Scientist: The target is a bacterial SsrA-binding protein: MGEFVIATNKRAYHDYELLAQYEAGIVLTGNEIKAVRAKKVNLQGSFARVRYTRDVGEPELVVFNLHIGAGEIPTRTRKLLLHRGEIQKLIGKLQEKRLTLIPVRLYLKRGRAKLELGLGRGRKQYEKRERLKQKHRKRDLERELRAS

The starting design is a 93-residue minibinder: SEEEVIRELDRAVSTALAFPDLPSPEELAEVIRRVEAGETLTYEKNGFRLILYKDEGEPVVRLISLATGRHFLAGISEDGLSAAEQLTPEEIQ

Modelled complex:
Amino acid sequence: MGEFVIATNKRAYHDYELLAQYEAGIVLTGNEIKAVRAKKVNLQGSFARVRYTRDVGEPELVVFNLHIGAGEIPTRTRKLLLHRGEIQKLIGKLQEKRLTLIPVRLYLKRGRAKLELGLGRGRKQYEKRERLKQKHRKRDLERELRAS
Amino acid sequence: SEEEVIRELDRAVSTALAFPDLPSPEELAEVIRRVEAGETLTYEKNGFRLILYKDEGEPVVRLISLATGRHFLAGISEDGLSAAEQLTPEEIQ
Repeated sequence: MGEFVIATNKRAYHDYELLAQYEAGIVLTGNEIKAVRAKKVNLQGSFARVRYTRDVGEPELVVFNLHIGAGEIPTRTRKLLLHRGEIQKLIGKLQEKRLTLIPVRLYLKRGRAKLELGLGRGRKQYEKRERLKQKHRKRDLERELRAS
Repeated sequence: SEEEVIRELDRAVSTALAFPDLPSPEELAEVIRRVEAGETLTYEKNGFRLILYKDEGEPVVRLISLATGRHFLAGISEDGLSAAEQLTPEEIQ
């Protein structure tokens, strides 16, 4: 069966070194799935985390700041579904390695919404310094070119 | 209201997830095999009617709220749920 891509988070590949990927289901209302099919989705700025339920502390995976153009709160926090056992392995990785889960694609698979999550390390100290260096050189070059 | 739908969707997901925790993983595996073979199975739990069947080659569970008549659909496997959503009236047909 083919996959139909709804949205891609192109910025994630620039901001993070993506070390692994996971396919998760996403829990949606009827209005939200309609909006997804209409491509009213923005993944930029979204991220996923493990959250514990209040009384028993069982882990759940949720996504924050995912924009779906439906309902009163388009960025409401939504539950994600992973295979049994994957959440426990993911918890260990997130705690030990200071990694972040970033939505990179939302797609339809047999008509059901799926979210591809990238397990990533932020491009921090080195990348920040290198980007700043190259940005100064690029600005200098652009000024030279525009002045001509 | 949207809040009521979201709360009921959450209850439906929890009901479907708790289904694999009754009485053993071997029982869930058997249920999935029967559905993959084309059988339709019906259960009631936590105020929902659960209908397990094969939809376009995949095992699914449809949850119907006995209180509100809302329909929810979730993909199901031996490893749990793969998706979950509220169905629209058009999709119920």

How does it sit on the target?

Colleague: The predictions find no reliable placement for it. All the structures and binding effects here are computed, and none is measured.

Scientist: The first step changes the binder's leucine 9 to tyrosine, in helix 1, and threonine 88 to histidine, in a loop. Neither has contacts we can trust. Does the pair weaken binding?

Colleague: Yes, predicted binding is weaker. The placement remains uncertain, so contacts can't explain why, and neither swap can be singled out. The starting design stays the current lead.

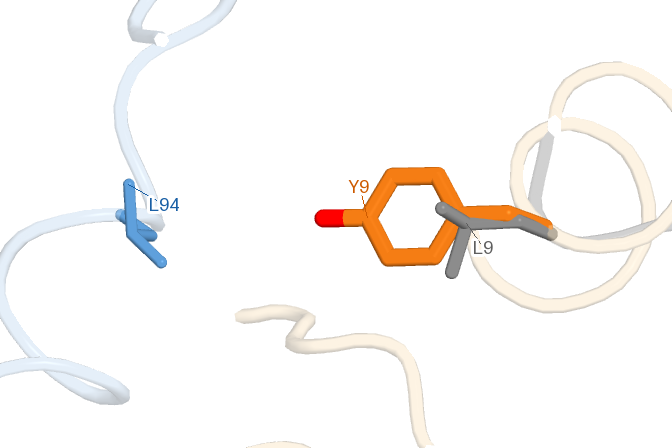
Leucine 9 to tyrosine near target Leu94, with the old binder laid onto the new pose, the old side chain gray, the new one orange and target residues blue. Here and below, any dashes link polar atoms that lie close in one sampled model; a bond that most other predictions lack is treated as absent in the text.

Scientist: Take alanine 83 to phenylalanine, in the binder's strand 5, also without a known partner. Does affinity improve?

Colleague: Yes, predicted affinity improves greatly, and this becomes the current lead. The binder now settles into place, with Phe83 against target Arg112. An aromatic ring can cover arginine's long side chain as a methyl group cannot, which probably anchors the strand.

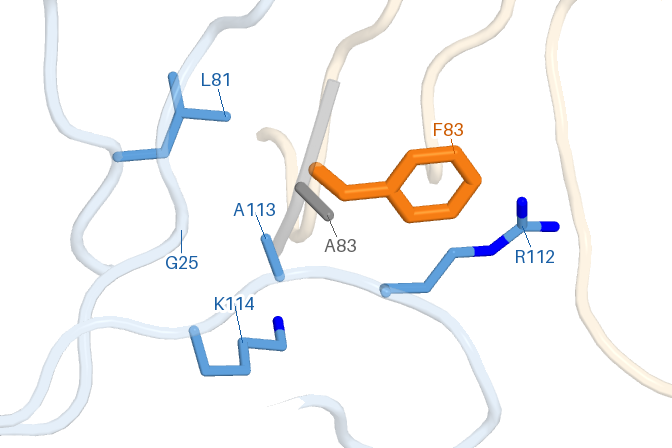
Alanine 83 to phenylalanine, with target Gly25, Leu81, Arg112, Ala113 and Lys114.

Scientist: In helix 1, binder Leu17 has no consistent contact with the target. Following leucine 17 to tyrosine, how does binding compare with the current lead?

Colleague: It is predicted to bind better, so the swap stays. Tyr17 rests against target Arg84 and hydrogen-bonds to it. The longer reach and polar tip likely suit that charged loop residue.

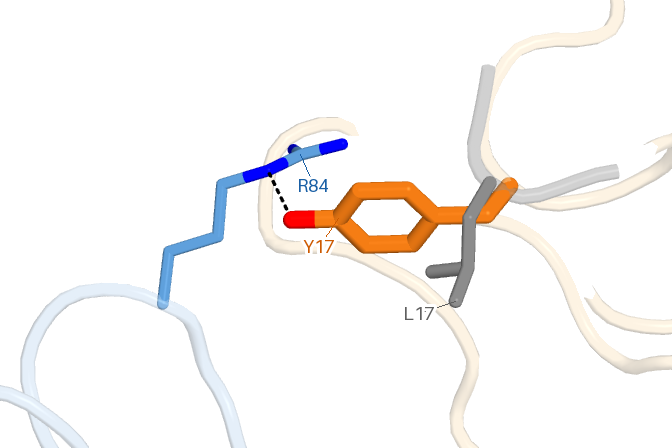
Leucine 17 to tyrosine, with target Arg84.

Scientist: Binder Leu9 now lies against target Val27, Leu28 and Thr29, while binder Glu85, in strand 5, forms a salt bridge with target Arg112. Do leucine 9 to asparagine and glutamate 85 to threonine together give better affinity?

Colleague: No, computed affinity is far poorer, and we drop both. The binder loses its defined placement. Putting an amide on a largely nonpolar patch could hurt, as could removing the charge pair, but this step can't separate them.

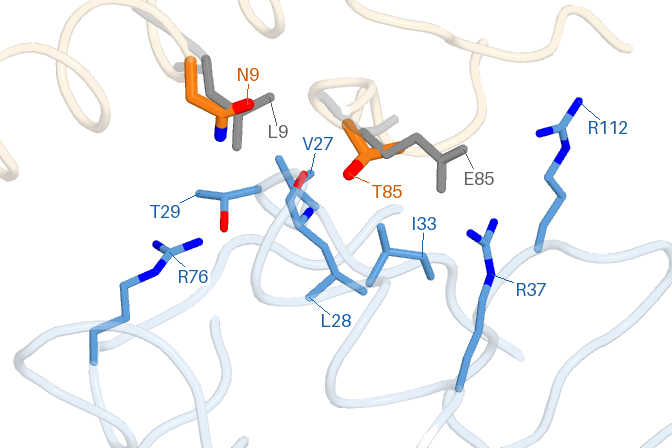
Leucine 9 to asparagine and glutamate 85 to threonine, laid onto the earlier pose, with target residues including Val27, Leu28, Thr29 and Arg112.

Scientist: Binder Val13, in helix 1, touches target Val27. Give me a call on valine 13 to phenylalanine: keep, cut or indifferent?

Colleague: Cut; predicted binding worsens sharply. Phe13 reaches target Lys79 and Leu81 as well as Val27, but binder Tyr17 loses its hold on target Arg84. The ring may prop the helix out of position, so touching more residues need not help.

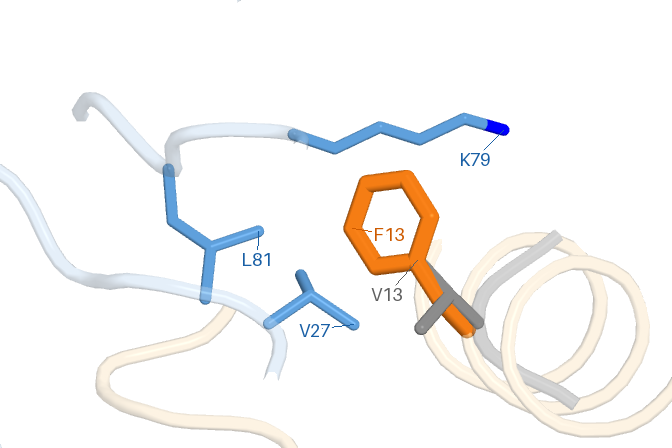
Valine 13 to phenylalanine, with target Val27, Lys79 and Leu81.

Scientist: Further along that helix, binder Pro20 makes no lasting target contact. Any penalty from proline 20 to methionine?

Colleague: None; it's a predicted gain, and we carry it forward. Met20 only grazes target Arg84, but its neighbors rearrange. Binder Tyr17 leaves Arg84 for target Leu81, and binder Asp21 forms a salt bridge with Arg84. Proline constrains the backbone, so removing it may let this end of the helix fit better.

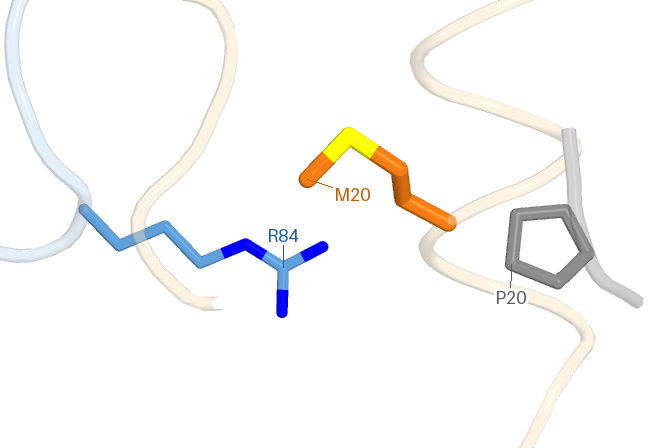
Proline 20 to methionine, with target Arg84 and the old binder laid onto the new pose.

Scientist: Binder Asp79, in a loop, leans on target His83 and shares a backbone hydrogen bond with target Arg84. Binder Gln86, in strand 5, hydrogen-bonds to the backbone of target Leu28 and Gly30 and lies against Thr29 and Gly30. Do aspartate 79 to tyrosine and glutamine 86 to glutamate make a weaker binder?

Colleague: Yes, much weaker in the prediction, so the current lead stands. With no dependable pose left, there are no new contacts to interpret, and the blame can't be assigned to either swap.

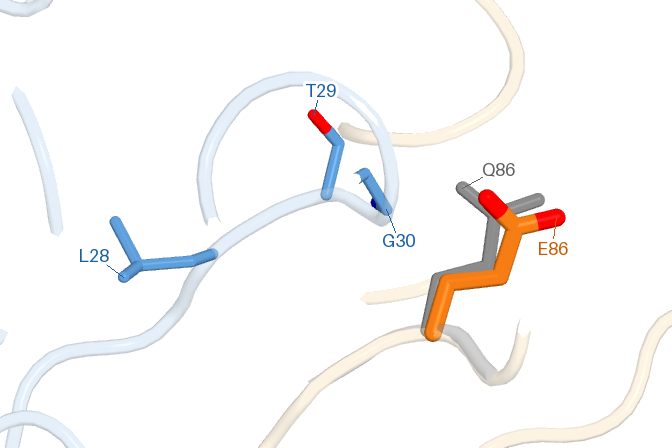
Glutamine 86 to glutamate, laid onto the earlier pose, with target Leu28, Thr29 and Gly30.

Scientist: Binder Leu73, in strand 4, just brushes target Arg112. Can you tell me whether leucine 73 to isoleucine improves affinity?

Colleague: Modelled affinity holds steady, and leucine stays. Ile73 brushes the same arginine, so moving the branch point probably matters little for such a marginal contact.

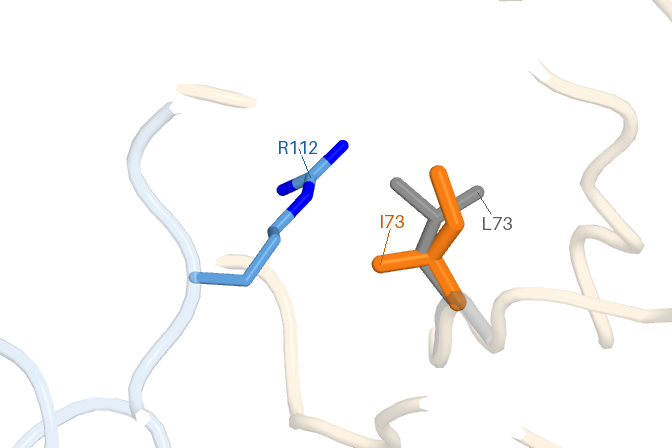
Leucine 73 to isoleucine, with target Arg112.

Scientist: Binder Glu78, in a loop, has no regular partner on the target. How does glutamate 78 to glutamine compare with the current lead?

Colleague: It is expected to bind far worse, so glutamate stays. Gln78 makes only glancing contact with target Arg84, which doesn't explain the loss. Perhaps the negative charge helps at a distance, since this face of the target is rich in arginine and lysine.

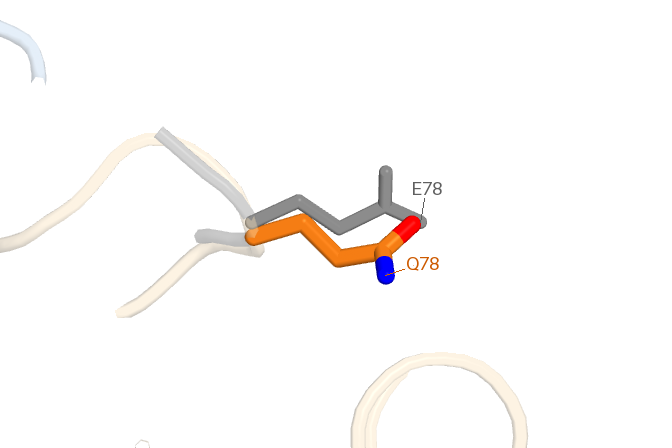
Glutamate 78 to glutamine, with no target residue close enough to be drawn.

Scientist: Back to binder Leu9, against target Val27, Leu28 and Thr29. Does leucine 9 to phenylalanine give better affinity?

Colleague: No, predicted affinity is far poorer, and the pose becomes uncertain. We keep leucine. Phenylalanine is hydrophobic too, so size and shape probably matter here. That fits the tyrosine and asparagine results, although both came with another swap.

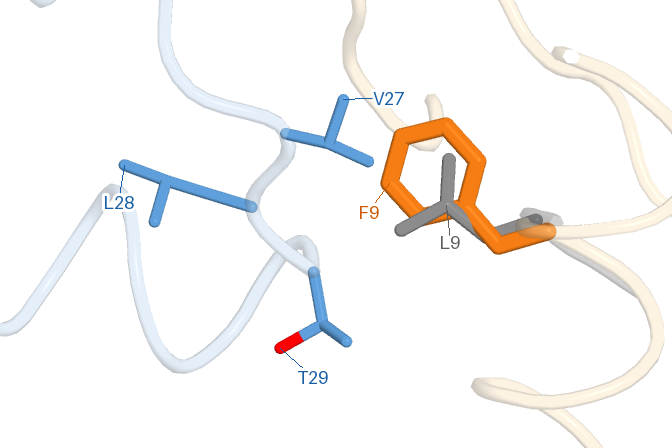
Leucine 9 to phenylalanine, with target Val27, Leu28 and Thr29.

Scientist: Binder Leu22, in helix 1, has no stable target contact, and binder Gln86 still meets target Leu28, Thr29 and Gly30. Keep, cut or indifferent on leucine 22 to alanine with glutamine 86 to glutamate?

Colleague: Keep both; computed binding improves. Ala22 stays clear of the target, and Glu86 retains glutamine's contacts. Elsewhere, binder Asp10 gains a salt bridge with target Lys79, and binder Glu78 gains a backbone hydrogen bond to target Arg84. A subtle reseating may be responsible, but neither swap alone can take the credit.

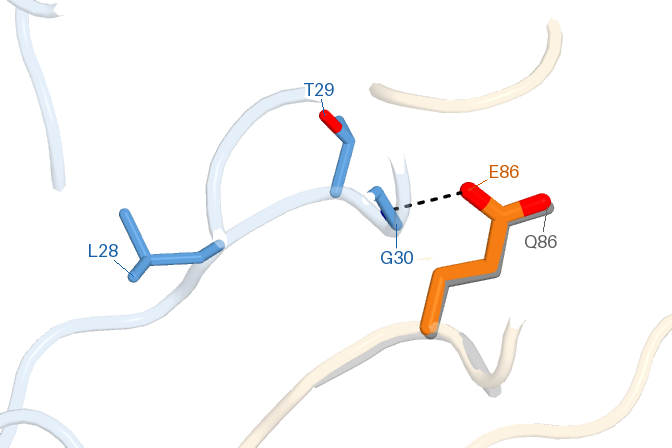
Glutamine 86 to glutamate, with target Leu28, Thr29 and Gly30.

Scientist: Binder Phe83 rests on target Arg112. Is there a penalty for phenylalanine 83 to tryptophan?

Colleague: None is predicted, and no bonus either, so phenylalanine stays. Trp83 also covers Arg112, suggesting that either ring serves. Some contacts do lapse: binder Asp10 with target Lys79, binder Leu81 with target Leu81, and binder Glu86's packing against target Gly30.

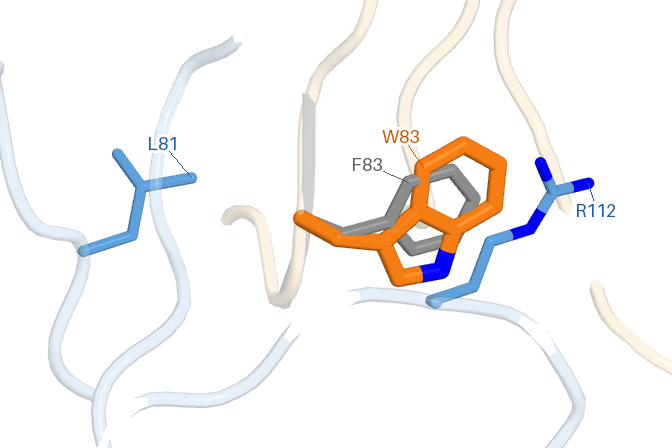
Phenylalanine 83 to tryptophan, with target Leu81 and Arg112.

Scientist: Binder Asp79 still touches target His83 and bonds to the backbone of Arg84. Does aspartate 79 to tyrosine, by itself, weaken the current lead?

Colleague: No, predicted binding is about unchanged, and we don't adopt it. Tyr79 keeps both interactions, though binder Glu78 loses its hydrogen bond to target Arg84. Tyr79 and Glu86 fared badly together earlier but are tolerated now that Ala22 is present, so their effect seems to depend on the background.

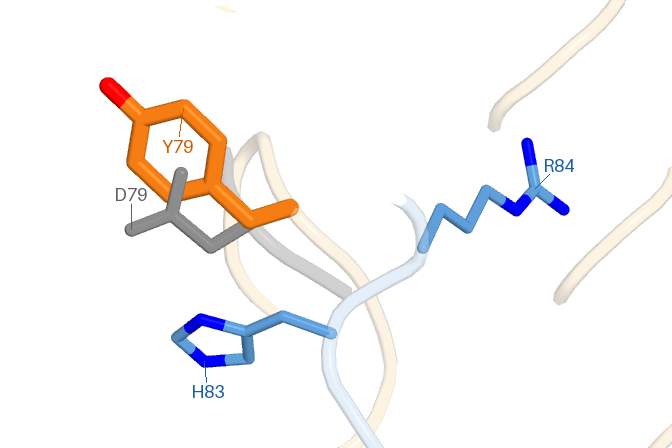
Aspartate 79 to tyrosine, with target His83 and Arg84.

Scientist: Early in helix 1, binder Val5 sits against target Thr29. Does valine 5 to isoleucine improve affinity?

Colleague: No, computed affinity is level, and valine stays. Ile5 meets the same threonine, so the extra carbon apparently adds little.

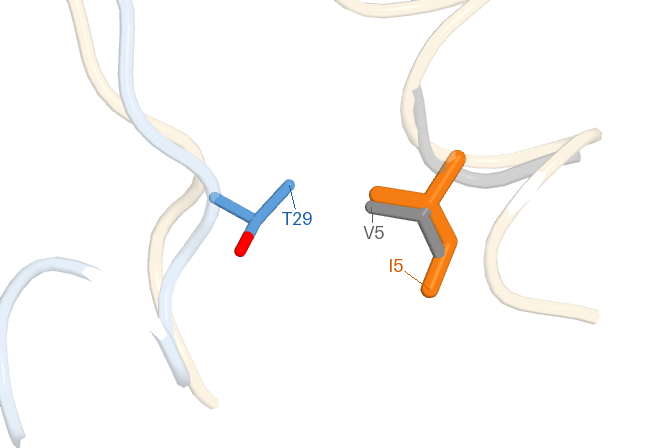
Valine 5 to isoleucine, with target Thr29.

Scientist: Consider binder Asp79 again, beside target His83 and Arg84. After aspartate 79 to glutamine, how does binding compare?

Colleague: It is predicted to be comparable, so aspartate stays. Gln79 preserves the contact with His83 and the hydrogen bond with Arg84. That bond joins two backbones, which probably explains why such different side chains serve.

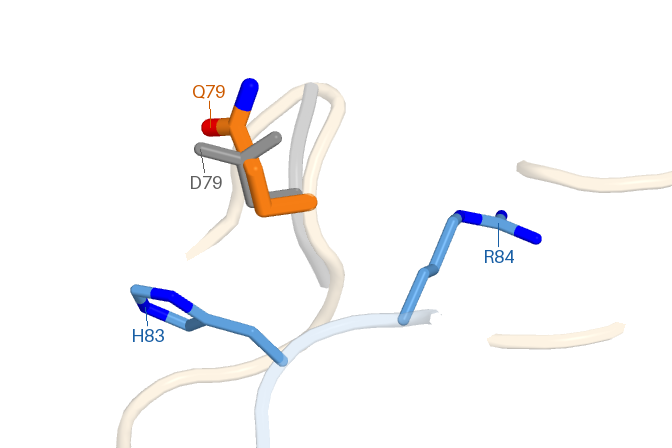
Aspartate 79 to glutamine, with target His83 and Arg84.

Scientist: Which design comes out best overall?

Colleague: The one carrying Tyr17, Met20, Ala22, Phe83 and Glu86. It has a confidently modelled interface and is predicted to bind far better than the start.

Its sequence is: SEEEVIRELDRAVSTAYAFMDAPSPEELAEVIRRVEAGETLTYEKNGFRLILYKDEGEPVVRLISLATGRHFLAGISEDGLSFAEELTPEEIQ

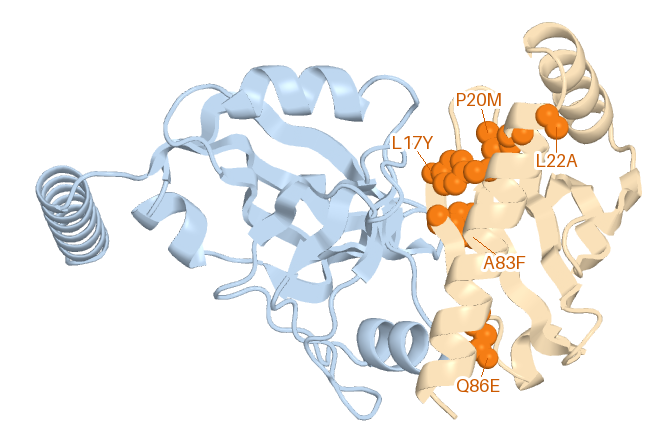
The final complex, with the target pale blue, the binder pale orange and side chains that differ from the start as orange spheres.

Scientist: So what does this target want from a binder?

Colleague: The predictions favor a strand that hydrogen-bonds to the backbone of target Leu28 through binder positions 84 and 86, with an aromatic ring at binder position 83 against target Arg112. Alongside, they favor a helix presenting modest aliphatic side chains at 5, 9 and 13 to the target's Val27 to Thr29 stretch, with tyrosine at 17 and methionine over proline at 20.

Around that core, acidic binder residues meet basic target ones: Asp10 with Lys79, Asp21 with Arg84, Asp55 and Glu85 with Arg112, Glu90 with Lys34, and Glu91 with Arg37. None of those was swapped alone, so their individual worth is unknown. Binder position 79 appears tolerant in the final design, and isoleucine adds nothing at 5 or 73. The predictions argue against bulky rings at 9 or 13, and against trading glutamate 78 for neutral glutamine.